User: The target is a TIGR01244 family phosphatase from Gammaproteobacteria, possibly one domain of it, and the binder is a 74-residue miniprotein.

Target: METFRHLTSGLAVAAQLQPADMARAAADGFTKVVNNRPDDEEAGQPHSSVMRDAAEAAGLEYEYLPVIAGNLTDDNVLEFDQLLRASNGPVLMFCRSGTRCTHLWALQQAWTRQQPLECIVAAAAQAGYDIQALIPRMHRR

Starting binder: MDELEKLAPEENRKKYRKLVEKAIKSKTSEEFLKIGGKIYDLIFPDEEEDEGRFERMLPLLFRIAKIIEKRRAQ

A model of the two together, with the target as the first chain:
């Protein structure tokens, strides 16, 4: 069972989920799942359409917003910001390890000035993610 | 026993362990930062506060994050 790692009270990240995890996400009060992992990254990886069916069956909204490993783009952050603005409840994000999800969130928080950079870094650290290498990019718009 | 505890003066190691437990249970990043600062001061009690302190704290914060990750995986 994958651990949901909260970055804020309303947002958590996780490593690769399985279809069965969607019922637990719904029971925990999440209303939306964001899949940041491109299809076909790894053998045996559930396809986004399978994950969408499972999320919707559990009553969750589902968004496929793939982030290519090693190439998290500014457009990824813009799309994620728009997604968050349209969300009406707690959001669960997943990729392979949760790292891309955390980076996407951290950049969105920094670039939209949602909280001080130190708090963003501390929240990631508290969830178990080292984002030190991301700090220079967090300073840029 | 983690590597950071060994860096703290022996008389501070019990307090170090208590602060690490508080960090694991903290609810906000502000609380986590405050506890991280207290742990940093246990390890480096003679350092002055200045504008570079947060950057000097970063290795500690990420080491604490690894401790938290290990405990969640058990």
């Amino acid at each position: 069972m994958e651990t949901f790692r909260h970055l804020t009270s309303g947002l958590a990240v996780a490593a690769q989920l399985q279809p069965a995890d969607m019922a637990r996400a719904a029971a925990d009060g999440f209303t939306k799942v964001v899949n940041n992992r491109p299809d076909d990254e790894e053998a045996g990886q559930p396809h986004s359409s399978v994950m969408r069916d499972a999320a919707e069956a559990a009553g969750l909204e589902y968004e496929y917003l793939p982030v290519i490993a090693g190439n998290l783009t500014d457009d990824n952050v813009l799309e994620f910001d728009q997604l968050l603005r349209a969300s009406n409840g707690p959001v669960l994000m997943f990729c392979r390890s949760g790292t891309r999800c955390t980076h996407l969130w951290a950049l969105q928080q920094a670039w939209t000035r949602q909280q001080p950079l130190e708090c963003i870094v501390a929240a990631a650290a508290q969830a178990g993610y080292d984002i030190q290498a991301l700090i220079p990019r967090m300073h840029r718009r | 026993m983690d590597e950071l505890e060994k860096l703290a003066p022996e008389e501070n190691r019990k307090k170090y362990r208590k602060l690490v437990e508080k960090a694991i249970k903290s609810k906000t990043s502000e609380e986590f930062l405050k506890i991280g600062g207290k742990i940093y001061d246990l390890i480096f009690p003679d350092e002055e506060e200045d504008e570079g302190r947060f950057e000097r704290m970063l290795p500690l914060l990420f080491r604490i994050a690894k401790i938290i990750e290990k405990r969640r995986a058990q």

Where do they meet?

Model: Mainly along the target's helix from Leu117 to Ala127 and the loop after it, which face binder helices 3 and 4. All structures and binding changes here are computed predictions, with no laboratory measurement behind them.

User: What does Phe62Gln/Ala65His do to the binder? Phe62 lies against the target's Val121, Ala125, Tyr129, Asp130 and Gln132, and Ala65 against Ala125 and Gly128.

Model: Predicted binding is greatly reduced, and no reliable complex emerges. Lost nonpolar contact or crowding by histidine could be responsible.

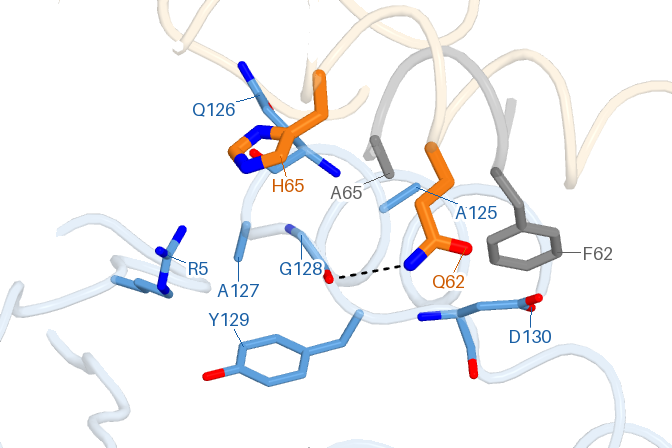
Phe62Gln/Ala65His near target Ala125, Gly128 and Asp130, with old side chains gray, new ones orange and target residues blue. Dashes in these pictures mark polar contacts in a single prediction; the text goes by what most predictions agree on, which may be fewer bonds.

User: And Leu33Tyr/Ala65Val? Leu33 touches the target's Glu118, Cys119 and Ala122.

Model: This is expected to hurt badly, leaving the binder's placement uncertain. Both side chains grow, perhaps beyond the room available.

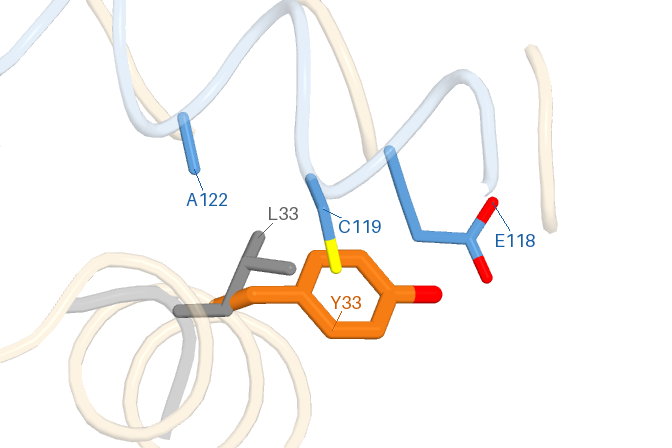
Leu33Tyr beside target Glu118, Cys119 and Ala122.

User: What about Thr28Leu/Ser29Trp? Thr28's backbone hydrogen-bonds to target Gln126, while Ser29 bonds to Cys119's backbone and touches Ala122 and Ala123.

Model: Expected affinity falls sharply, with no dependable pose. Tryptophan may not fit where serine tucks against the target helix.

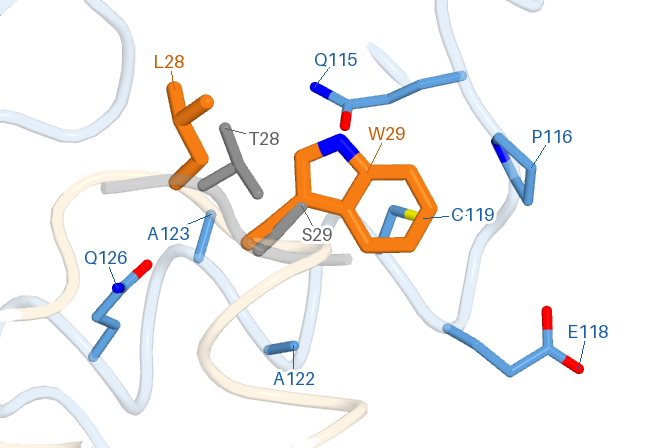
Thr28Leu/Ser29Trp near target Cys119, Ala122, Ala123 and Gln126.

User: How does Lys15Glu/Ile68His fare? Lys15 has no lasting target contact, and Ile68 only grazes Gln126.

Model: Predicted binding is greatly improved, making this variant the current lead. His68 hydrogen-bonds to the target backbone at Ala125, Gln126 and Gly128, and binder Lys66 gains a salt bridge to Asp130. Helix ends expose carbonyls that a polar ring can bond to and isoleucine cannot. That is the likely explanation, since Glu15 stays off the interface, though neither mutation is tested alone.

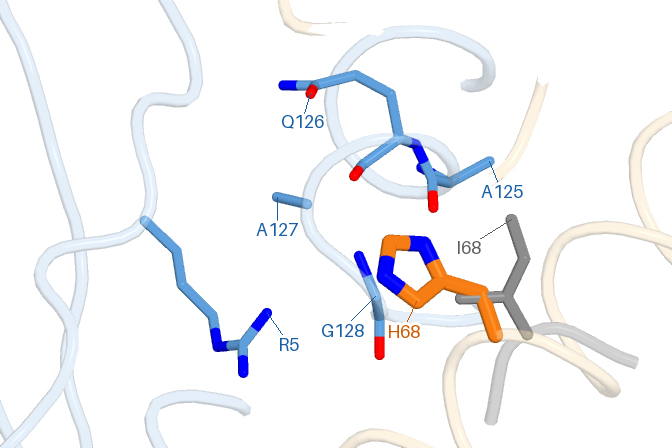
Ile68His beside target Ala125, Gln126 and Gly128.

User: Suppose the lead takes Phe32Met/Lys66Ile/His68Met. Phe32 covers target Ala122, Ala125 and Gln126, and the other two make those polar contacts.

Model: A large loss of affinity is predicted, without a credible complex. Removing the salt bridge and histidine's hydrogen bonds together is a plausible cause.

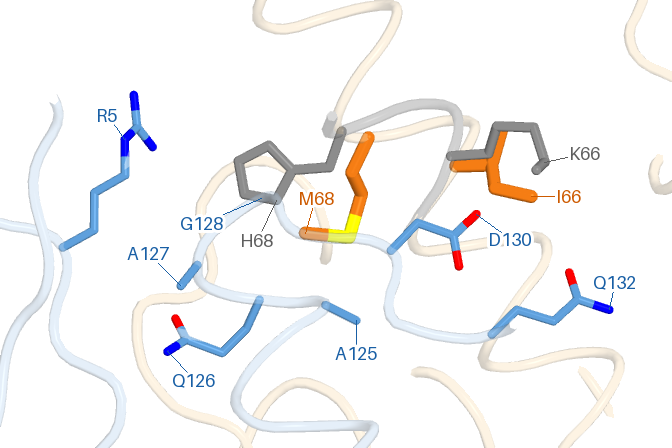
Lys66Ile/His68Met near target Gln126, Gly128 and Asp130.

User: And Thr28Ser/Phe54His/Phe62Thr? Thr28 now just brushes target Gln126, Phe54 rests on Glu118, and Phe62 contacts Val121, Gln132 and Ile135.

Model: This is expected to enhance affinity, and it becomes the current lead. His54 adds a hydrogen bond to Glu118, Thr62 keeps only Gln132, and Ser28 changes little. Binder Leu58 gains contact with Leu117 and Val121, perhaps because smaller neighbours let it settle closer.

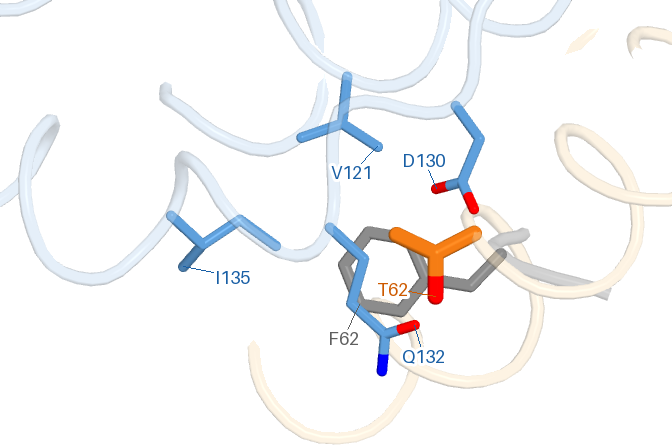
Phe62Thr among target Val121, Gln132 and Ile135.

User: What happens with Leu33Met/Ala65Ser? In this lead, Leu33 touches target Ala122, and Ala65 touches Ala125 and Asp130.

Model: Predicted binding drops steeply, and the pose becomes uncertain. Such mild substitutions suggest that at least one position is particular about shape or polarity.

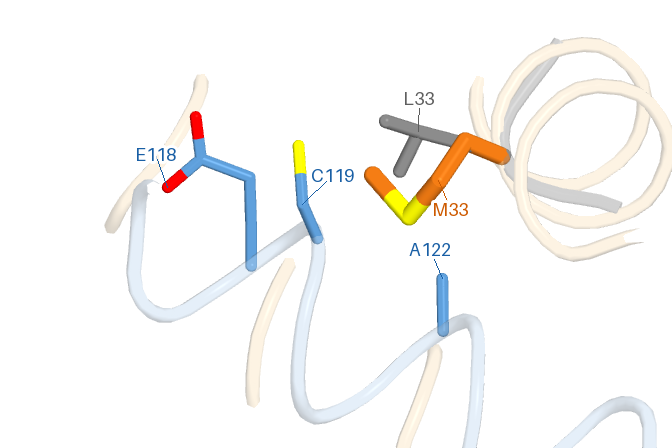
Leu33Met near target Glu118, Cys119 and Ala122.

User: What about Leu33Ile/Arg72Ala? Arg72 lies against target Gly128, Tyr129 and the like-charged Arg5, and hydrogen-bonds to the backbone of Ser97 and Gly128.

Model: The pair is expected to reduce affinity greatly, with no trustworthy pose. Alanine cannot make arginine's side-chain bonds, which may outweigh any relief from repulsion, though Ile33 could also contribute.

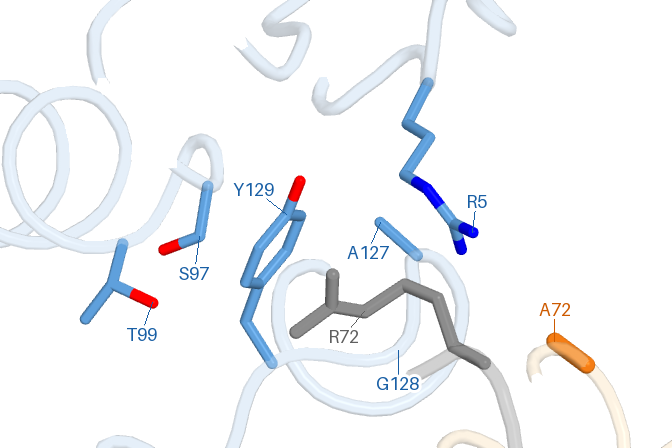
Arg72Ala near target Arg5, Ser97, Gly128 and Tyr129.

User: And Lys27Glu/His68Asp? Lys27 hardly reaches target Gln126, while His68 bonds to the backbone at the helix end.

Model: Predicted binding is much reduced, and the binder finds no clear position. Aspartate cannot donate hydrogen bonds to carbonyls, and its charge probably suits that helix end poorly.

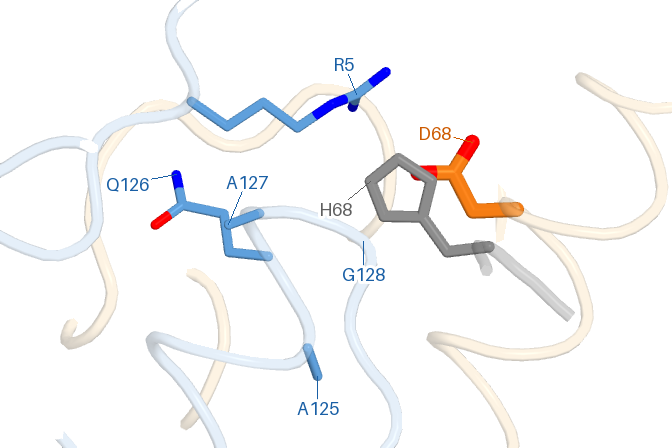
His68Asp beside target Ala125, Gln126 and Gly128.

User: How about Thr62Ile/Glu69Lys? Thr62 touches target Gln132, and Glu69 bonds to Asp130's backbone despite their matching charges.

Model: This is expected to hurt. Ile62 still touches Gln132, but Lys69 only skims Gly128 and Asp130, and His54's bond to Glu118 disappears. The opposite charge brings no salt bridge, so losing the backbone bond may matter more.

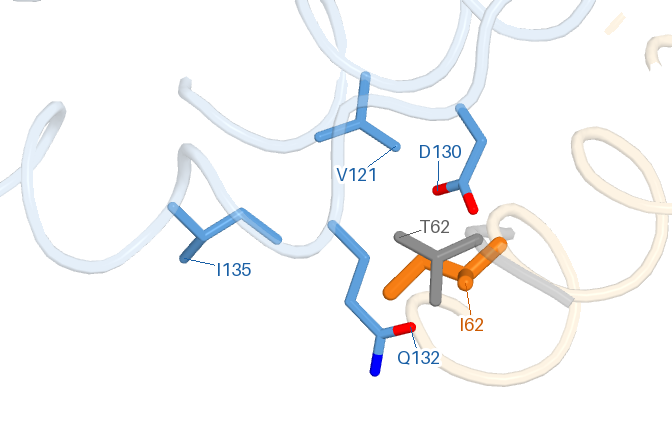
Thr62Ile among target Val121, Gln132 and Ile135.

User: What does Ser28Thr/Leu33Trp/Leu58Tyr do? Ser28 grazes target Gln126, Leu33 touches Ala122, and Leu58 sits against Leu117, Glu118 and Val121.

Model: Predicted affinity is far lower, and the binder shifts. Trp33 meets Glu118 instead of Ala122, Tyr58 additionally reaches Ile135, and binder Phe32 and Leu61 lose Ala125 and Val121, respectively. The large rings may push the helices out of register.

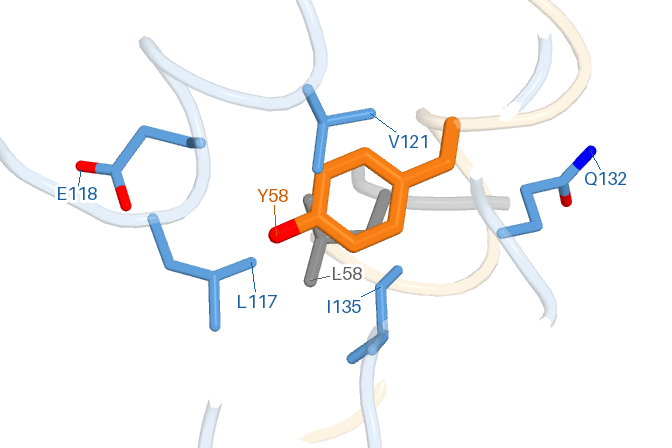
Leu58Tyr near target Leu117, Glu118, Val121 and Ile135.

User: And Leu58Tyr/Glu69Lys, replacing that same leucine and the glutamate bonded to target Asp130?

Model: It is expected to hurt severely, with no convincing complex. Crowding and a lost backbone bond may combine.

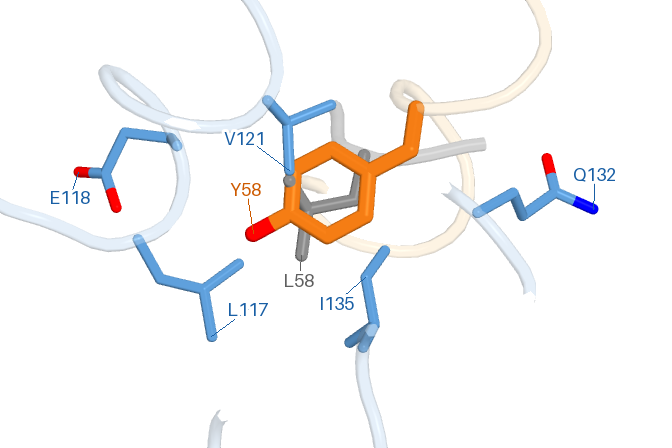
Leu58Tyr beside target Leu117, Glu118 and Val121.

User: What about Phe32Trp/Leu58Phe, where both original residues lie against the target helix?

Model: Predicted binding is greatly reduced, and the pose is unresolved. Both replacements stay hydrophobic, so excess bulk is the likelier problem.

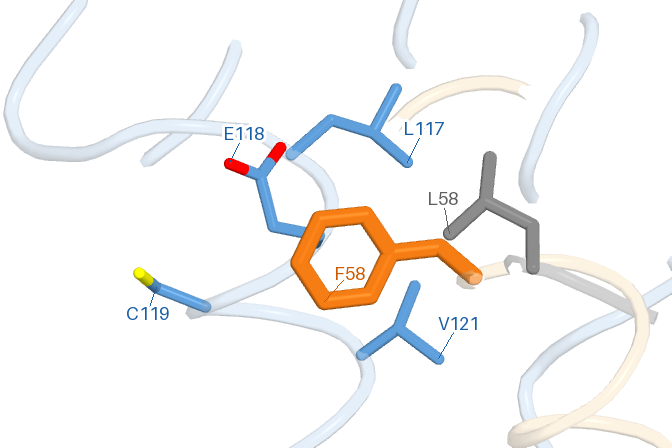
Leu58Phe near target Leu117, Glu118 and Val121.

User: And Gly37Glu/Leu61Phe? Gly37 makes no steady target contact, and Leu61 touches Val121.

Model: Predicted binding is improved, so this becomes the current lead. Phe61 lies against Glu118 and Ala122, although His54 loses its hydrogen bond. The ring may fill spare room, while Glu37, still away from the target, could stabilise its own helix.

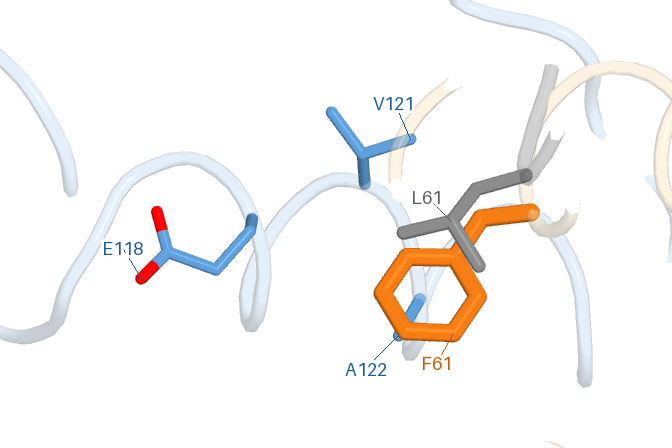
Leu61Phe beside target Glu118, Val121 and Ala122.

User: How does Phe32Asn/His54Lys/Ala65Met fare? Phe32 covers target Ala122, Ala125 and Gln126, His54 touches Glu118, and Ala65 meets Ala125 and Asp130.

Model: Expected affinity falls a long way, with no reliable placement. Asparagine gives up a broad nonpolar face, and methionine may overfill alanine's space.

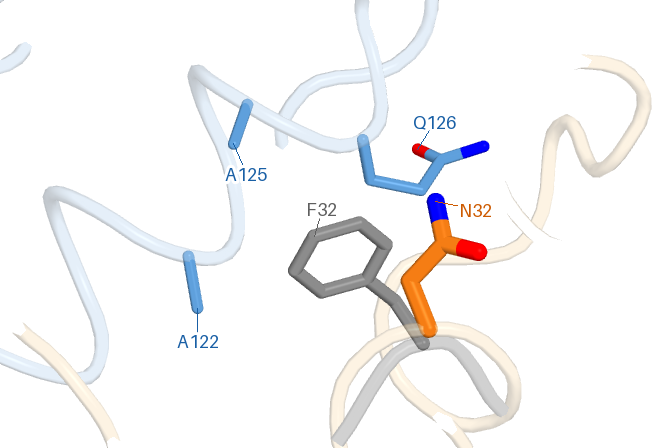
Phe32Asn near target Ala122, Ala125 and Gln126.

User: And Phe32Asp/His54Asn/Ala65Tyr, at those same contacts?

Model: This too is expected to hurt greatly, and no clear complex forms. A charge against the target's alanines and a ring in a tight space are both plausible causes.

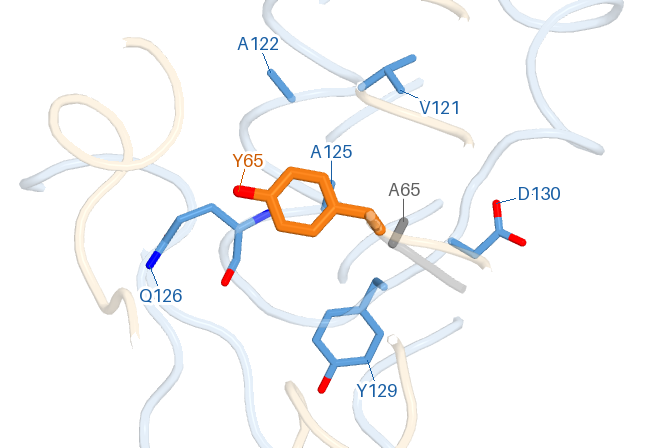
Ala65Tyr near target Ala125, Tyr129 and Asp130.

User: Which design is best overall?

Model: The one carrying Lys15Glu/Thr28Ser/Gly37Glu/Phe54His/Leu61Phe/Phe62Thr/Ile68His. Its predicted binding is far better than the start's, and its modelled interface is confident.

Sequence: MDELEKLAPEENRKEYRKLVEKAIKSKSSEEFLKIGEKIYDLIFPDEEEDEGRHERMLPLFTRIAKIHEKRRAQ

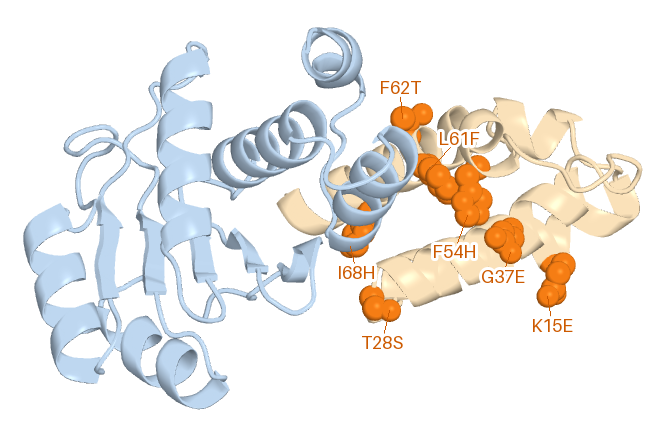
The final complex, with the target pale blue, the binder pale orange and mutated side chains as orange spheres.

User: What does this target want from a binder?

Model: The predictions favor closely fitted nonpolar side chains along the target helix: binder Phe32 and Leu33 over Ala122, Leu58 over Leu117 and Val121, and Phe61 over Glu118 and Ala122. They favor small residues at binder positions 29 and 65, and accommodate polar His54 and Thr62.

At the helix end and adjoining loop, they favor hydrogen bonds to the target backbone from His68, Glu69 and Arg72, plus Lys66's salt bridge to Asp130.

They disfavor extra bulk at binder positions 29, 33, 58 and 65, polar replacements for Phe32, and removing those backbone bonds just to relieve like charges. Because every variant combines mutations, each single-position preference remains an inference.